The starting design was an 86-residue helical minibinder aimed at a GGDEF domain-containing protein from Eubacteriales. Nothing was tested at the bench: all structures and binding effects came from computation.

Target sequence: MYNREGLIQNIEKALKEDKNKQGVDAFFILDLDHFKEINDFLGHGTGDQVLQNTAKILDQCFRKEDIVGRLGGDEFVLLIRRIDRIEAVHRMAKKLNESLCNTYEKDGQRIQISASIGIALGQAETESFEKLYEKADEALYEVKREQKNGYKIYEGQSRV

Starting binder: SLSEEARKDVAKELREIMEKQLKLNPGKSIKEVAEETLKNIESGLFLAFDILYNRYKDKLGVDEEEFKEIVKELLREVAKEMEAEQ

A model of the two together, with the target as the first chain:
Amino acid sequence: MYNREGLIQNIEKALKEDKNKQGVDAFFILDLDHFKEINDFLGHGTGDQVLQNTAKILDQCFRKEDIVGRLGGDEFVLLIRRIDRIEAVHRMAKKLNESLCNTYEKDGQRIQISASIGIALGQAETESFEKLYEKADEALYEVKREQKNGYKIYEGQSRV
Amino acid sequence: SLSEEARKDVAKELREIMEKQLKLNPGKSIKEVAEETLKNIESGLFLAFDILYNRYKDKLGVDEEEFKEIVKELLREVAKEMEAEQ
């Protein structure tokens, strides 16, 4: 799993190298709900366990062309390449939400970790990391505003 | 046939996934990575499954449970081939 600088560099390189390829890419931003509370109430040792468990789940069984990494803190990104059908995106997002929902307990305090996921779809030849990030981050914001522990795919919010 | 071509394409994808996992886990053997991947396929944690299923289901003429069994079969075959190359 990449750190922030390596992650961005690899995503930008992948987008440039595949500019003439067919298919849709899905860019995920994953944010762990209540992670600050874990650190504050259950300690940084437990917080590190949460991050390690999340990384382990995210590292499992991706295709060669997919990129997974951590931006920092409790924020992770995935670039899933060349998706034929949007149904695959929905199924992956649901599996991630289910896999990352866990309860931690210490000294009678219980804190549920879950994930809020924002997703942007795009084609490599027309999208950059910054554009994909902005769209996925907007979708992520909507998930967090509503109830957290869910996902949304950016749909483009043209007001006018 | 289209089905035979699709099986070869799935096997190629699985081999590339195995190679990636070995690079991410330099202390693990081919057998260990294959066994972990099989467990993830069975438990629903094999995140590439949905991409592969939607790409190949029509060419193979299979539903999701049938595809899962095909992927497990092919993964075992790929692992044996990779071990033989060591």

The binder's first two helices and the loop after them gathered around the target's Gln60 to Asp66 loop, with binder Ala48 making a backbone hydrogen bond to target Cys61. The third and fourth helices faced a neighbouring, highly charged patch that included the target's Asp84, Arg85, Arg91 and Lys95. Each candidate carried replacements in the binder and was compared with the working design, the best one up to that point.

## Candidate 1: K20I

Lys20, in the first helix, hydrogen-bonded to the backbone of target Arg63 and Asp66. With isoleucine there, the modelled interaction was essentially unchanged. Ile20 gave up those bonds and rested against target Lys64, so nonpolar contact may have offset the loss.

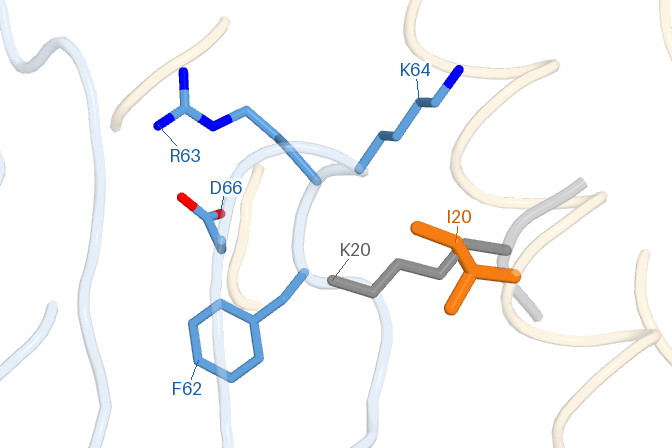
K20I beside target Arg63, Lys64 and Asp66, with the old side chain in gray, the new one in orange and target residues in blue. Only one of the repeated predictions is pictured each time, with dashes for its possible hydrogen bonds; the text goes by what most predictions agree on, which may be fewer bonds.

## Candidate 2: N40Q

Asn40, in the second helix, lay against target Cys61. Lengthening it to glutamine left the modelled interaction about level. Gln40 kept that contact and hydrogen-bonded to target Gln60, while binder Ile17 lost touch with Cys61.

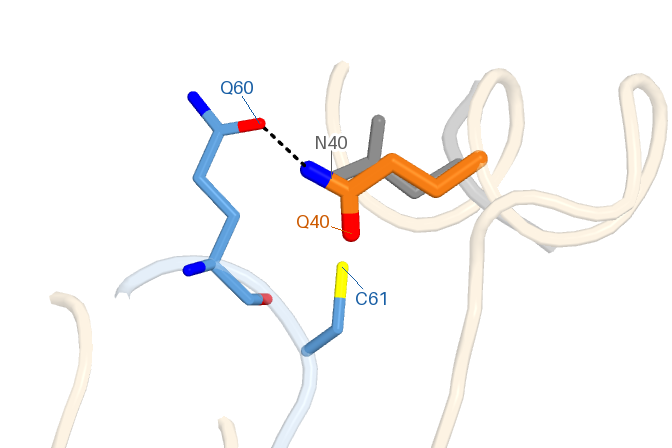
N40Q with target Gln60 and Cys61.

## Candidate 3: E64K

Glu64, in the fourth helix, formed a salt bridge with target Arg91. Reversing its charge made the modelled interaction much weaker. No reliable bound arrangement emerged, so the new contacts could not be read, but repulsion between the lysine and Arg91 was a plausible cause.

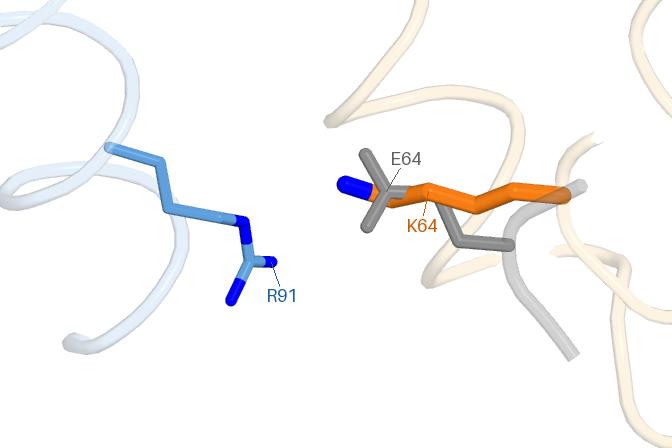
E64K with target Arg91.

## Candidate 4: N40F

This replacement put an aromatic ring where Asn40 met target Cys61. The modelled interaction hardly moved. Phe40 lay against both Gln60 and Cys61 of the target, suggesting a position with room for bulk but little reward for it.

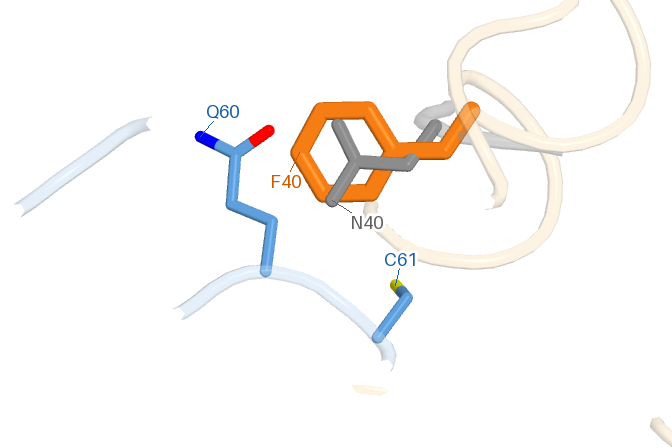
N40F with target Gln60 and Cys61.

## Candidate 5: E64A

Here Glu64, the partner of target Arg91, was cut back to alanine. The modelled interaction held steady, although Ala64 made no lasting contact with the target. The salt bridge thus appeared dispensable, and the earlier trouble with lysine probably came from adding a positive charge.

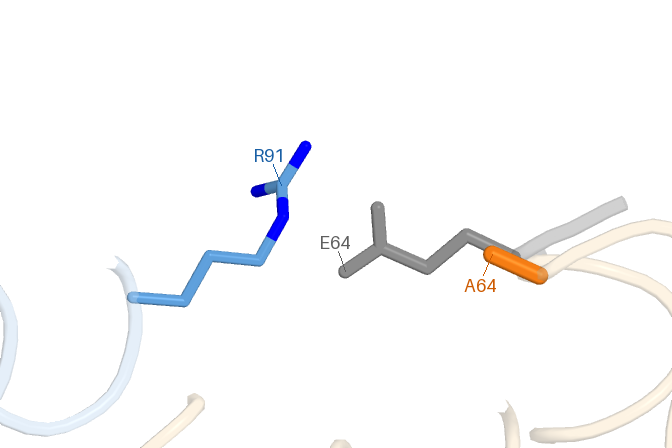
E64A with target Arg91.

## Candidate 6: K57Q

Lys57, in the third helix, sat close to the similarly charged target Arg85. Neutralizing it made no real difference to the modelled interaction. Gln57 only grazed Arg85. The original repulsion may have been mild, since flexible charged side chains can turn away into water.

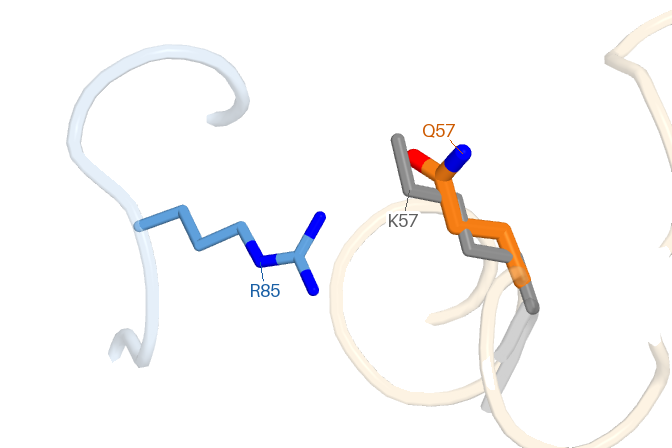
K57Q with target Arg85.

## Candidate 7: L24K, L47F and E83A

Leu24, in the first helix, brushed target Met1 and Asp59. Leu47, in the loop before the third helix, rested on target Phe62 and Leu96, and Glu83, in the fourth helix, had no persistent target contact. With all three replaced, the modelled interaction became much stronger, and this became the working design.

Lys24 formed a salt bridge with target Asp59, while Ala83 stayed off the interface. Phe47 kept the leucine's partners, reached target Ile57, Gln60 and Lys95, and made a backbone hydrogen bond with Cys61. Elsewhere, binder Asp58 paired with target Arg85, and binder Asn40 bonded to Gln60. A larger ring filling a mostly hydrophobic site was an attractive explanation, but this candidate could not separate the three replacements.

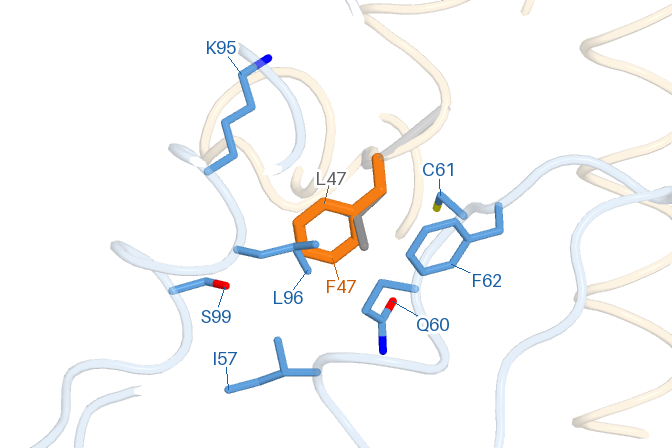
L47F among target Ile57, Gln60, Cys61, Phe62, Lys95 and Leu96.

## Candidate 8: E64D

Glu64, still paired with target Arg91, was shortened to aspartate. The modelled interaction stayed about the same. Asp64 preserved the salt bridge and binder Tyr53 came to rest on Arg91, so either acid seemed to fit.

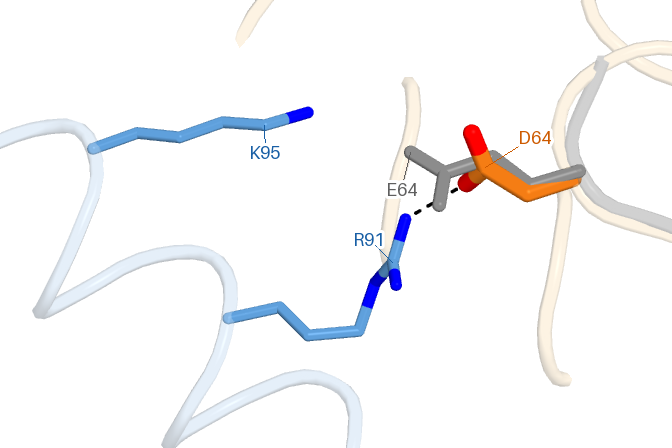
E64D with target Arg91 and Lys95.

## Candidate 9: N54L

Asn54, in the third helix, lay against target Arg85 and Ala88. Leucine made the modelled interaction stronger and was carried forward. Leu54 touched both of those residues plus target Glu87, though a few contacts elsewhere lapsed. It probably suited the alanine and the carbon stems of the charged side chains better than a polar amide had, and leucine also favors helices.

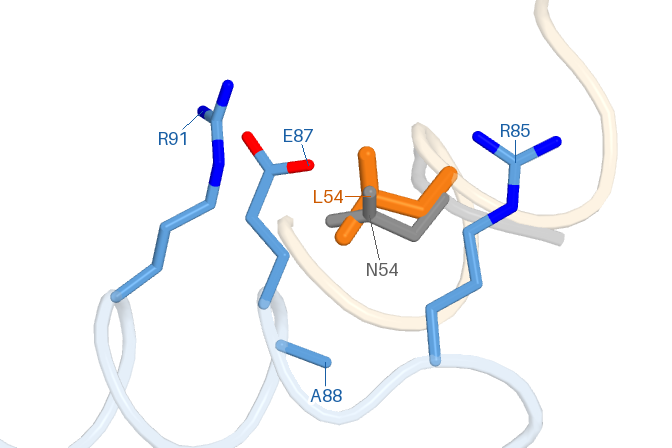
N54L with target Arg85, Glu87, Ala88 and Arg91.

## Candidate 10: S1G

Ser1, at the binder's amino terminus, had no steady contact with the target. Changing it to glycine had no appreciable effect on the modelled interaction. Gly1 was just as uninvolved.

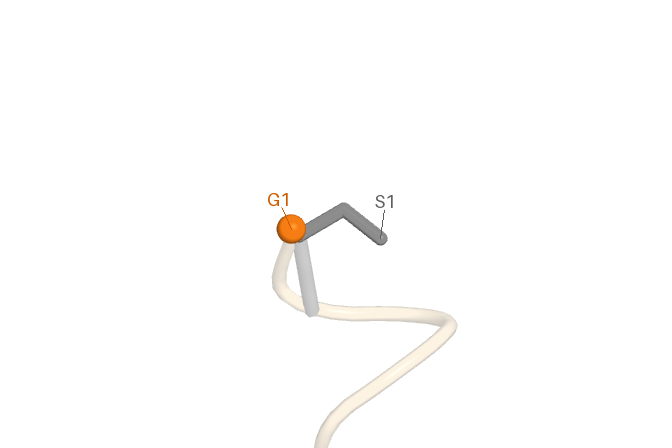
S1G, with no target residue near enough to be drawn.

## Candidate 11: E16R, L45F and L54P

Glu16, in the first helix, leaned on target Lys64 near the like-charged Glu65. Loop residue Leu45 skimmed target Ile57, Gln60, Cys61 and Ser99, and Leu54 lay on Arg85, Glu87 and Ala88. Together the replacements left the modelled interaction far weaker.

The new contacts looked favorable: Arg16 paired with Glu65, Phe45 settled on Ile57, Gln60 and Ser99, and Pro54 added target Arg91. However, binder Gln21 lost its hydrogen bond to target Asp59, and binder Ile17 left Cys61. Proline tends to disrupt helices, which made Pro54 a suspect, although its effect was not isolated.

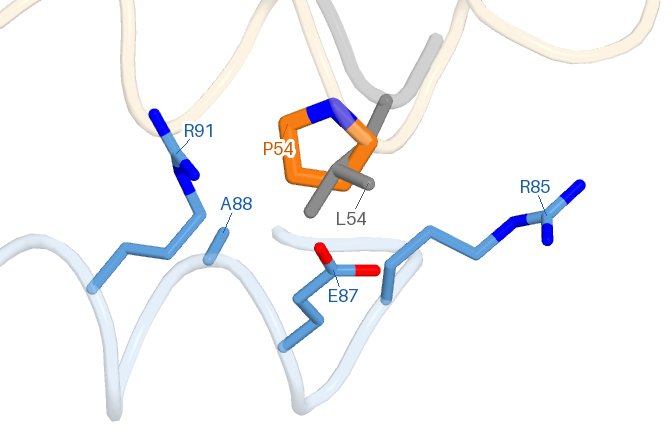
L54P with target Arg85, Glu87, Ala88 and Arg91.

## Candidate 12: K24L

This replacement restored the original leucine in place of Lys24, which had a salt bridge to target Asp59. The modelled interaction grew stronger, and the candidate became the working design. Leu24 rested against Asp59, while binder Gln21 gained a hydrogen bond to the backbone of target Cys61 and binder Phe47 gained one to that of Gln60. Closer seating on the target loop may have outweighed an exposed salt bridge. The result also suggested that L24K had not driven the gain in candidate 7.

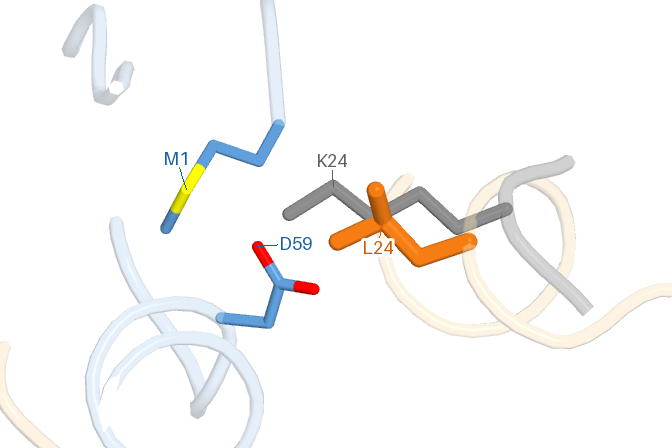
K24L with target Met1 and Asp59.

## Candidate 13: Q21L

Gln21, in the first helix, hydrogen-bonded to the backbone of target Asp59 and Cys61. Swapping in leucine weakened the modelled interaction. Leu21 made only glancing contact with the loop, and binder Phe47 lost its hold on target Gln60. The exposed backbone there apparently needed a hydrogen-bonding partner, which a hydrocarbon side chain could not supply.

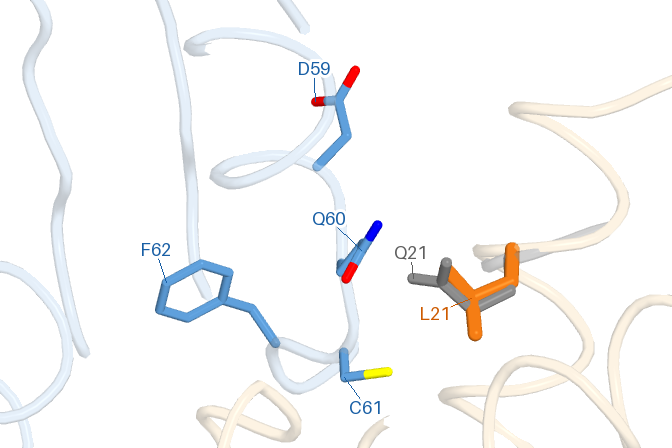
Q21L with target Asp59, Gln60, Cys61 and Phe62.

## Candidate 14: G44E

Gly44, in the binder's loop, lightly touched target Lys95 and Ser99. With glutamate, the modelled interaction remained much as before. Glu44 lay against Lys95 but also approached the negative target Glu98, and the two effects may have cancelled.

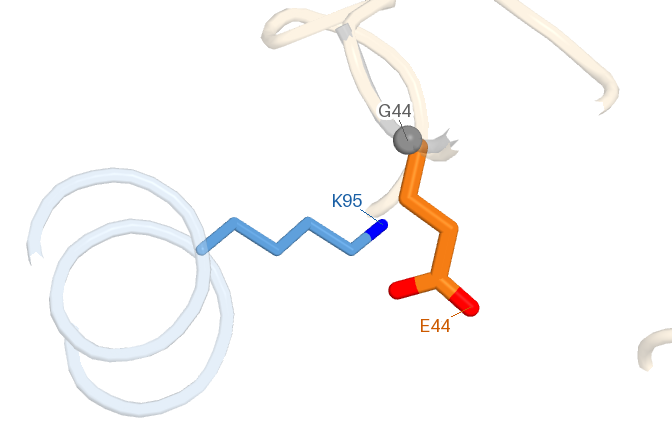
G44E with target Lys95.

## Candidate 15: E16R

This time Glu16, resting on target Lys64 near Glu65, was replaced on its own. The modelled interaction got weaker. Arg16 still touched Lys64 but did not form the Glu65 salt bridge seen in candidate 11. The hydrogen bonds from binder Gln21 to target Cys61 and from binder Phe47 to target Gln60 also disappeared. A positive charge beside Lys64 may have unsettled the fit, and could have contributed to that earlier decline too.

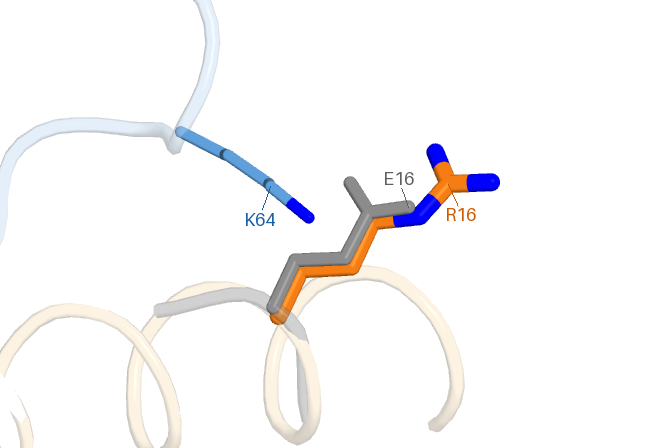
E16R with target Lys64.

## Candidate 16: F46L

Phe46, in the binder's loop, pressed against target Cys61. Leucine in its place gave a much weaker modelled interaction. Leu46 still reached Cys61, but binder Ile17 and Gln21 both lost contact with that residue, despite some new contacts elsewhere. The ring may have been supporting the binder's shape around the cysteine.

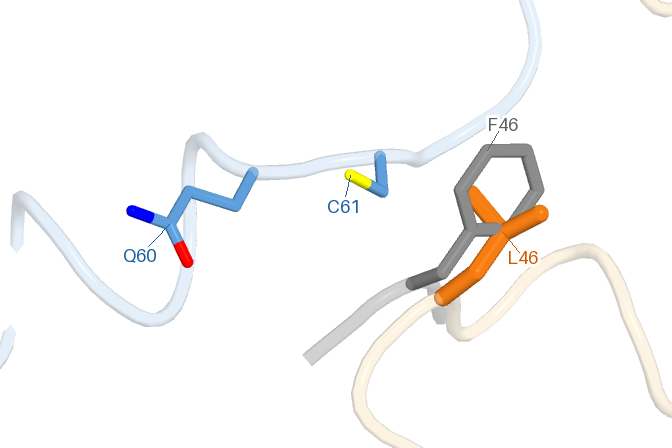
F46L with target Gln60 and Cys61.

## Candidate 17: I51V

Ile51, in the third helix, touched target Arg63 and Met92. Trimming it to valine left the modelled interaction roughly where it was, so the replacement was not kept. Val51 retained only Arg63, implying that the Met92 contact contributed little.

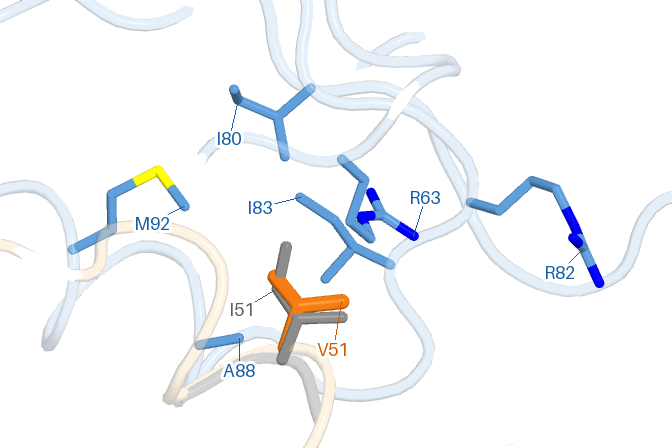
I51V with target Arg63, Ile83, Ala88 and Met92.

## What the predictions favored

The best design was candidate 12, which differed from the start by L47F, N54L and E83A. Its interface was confidently predicted, and its modelled interaction was much stronger than that of the starting design.

Final binder: SLSEEARKDVAKELREIMEKQLKLNPGKSIKEVAEETLKNIESGLFFAFDILYLRYKDKLGVDEEEFKEIVKELLREVAKEMAAEQ

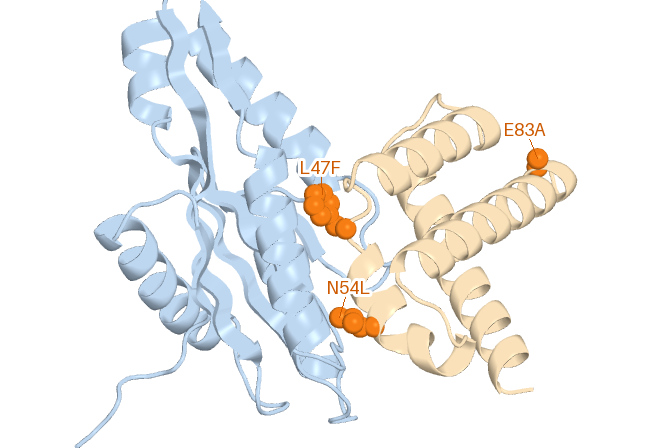
The final complex, with the target in pale blue, the binder in pale orange and side chains that differ from the start as orange spheres.

The predictions favored a close grip on the target's Asp59 to Phe62 stretch. On the binder, that meant an aromatic ring at position 46 against Cys61, a hydrogen-bonding glutamine at 21, and backbone bonds from positions 47 and 48. The best design also had phenylalanine at 47, among target Ile57, Phe62 and Leu96, although that replacement was never tried alone. Leucine was preferred to lysine at binder position 24 and to asparagine at 54, even with charged target residues nearby.

Around that core, binder Asp50, Arg55 and Asp58 complemented the target's charges, though none was varied. Binder positions 20, 40, 44, 51 and 57 tolerated the replacements tried, and 64 accepted either acid or alanine. The predictions argued against positive charge at binder positions 16 and 64, facing target Lys64 and Arg91, against leucine at 21 or 46 and, less certainly, against proline within the third helix.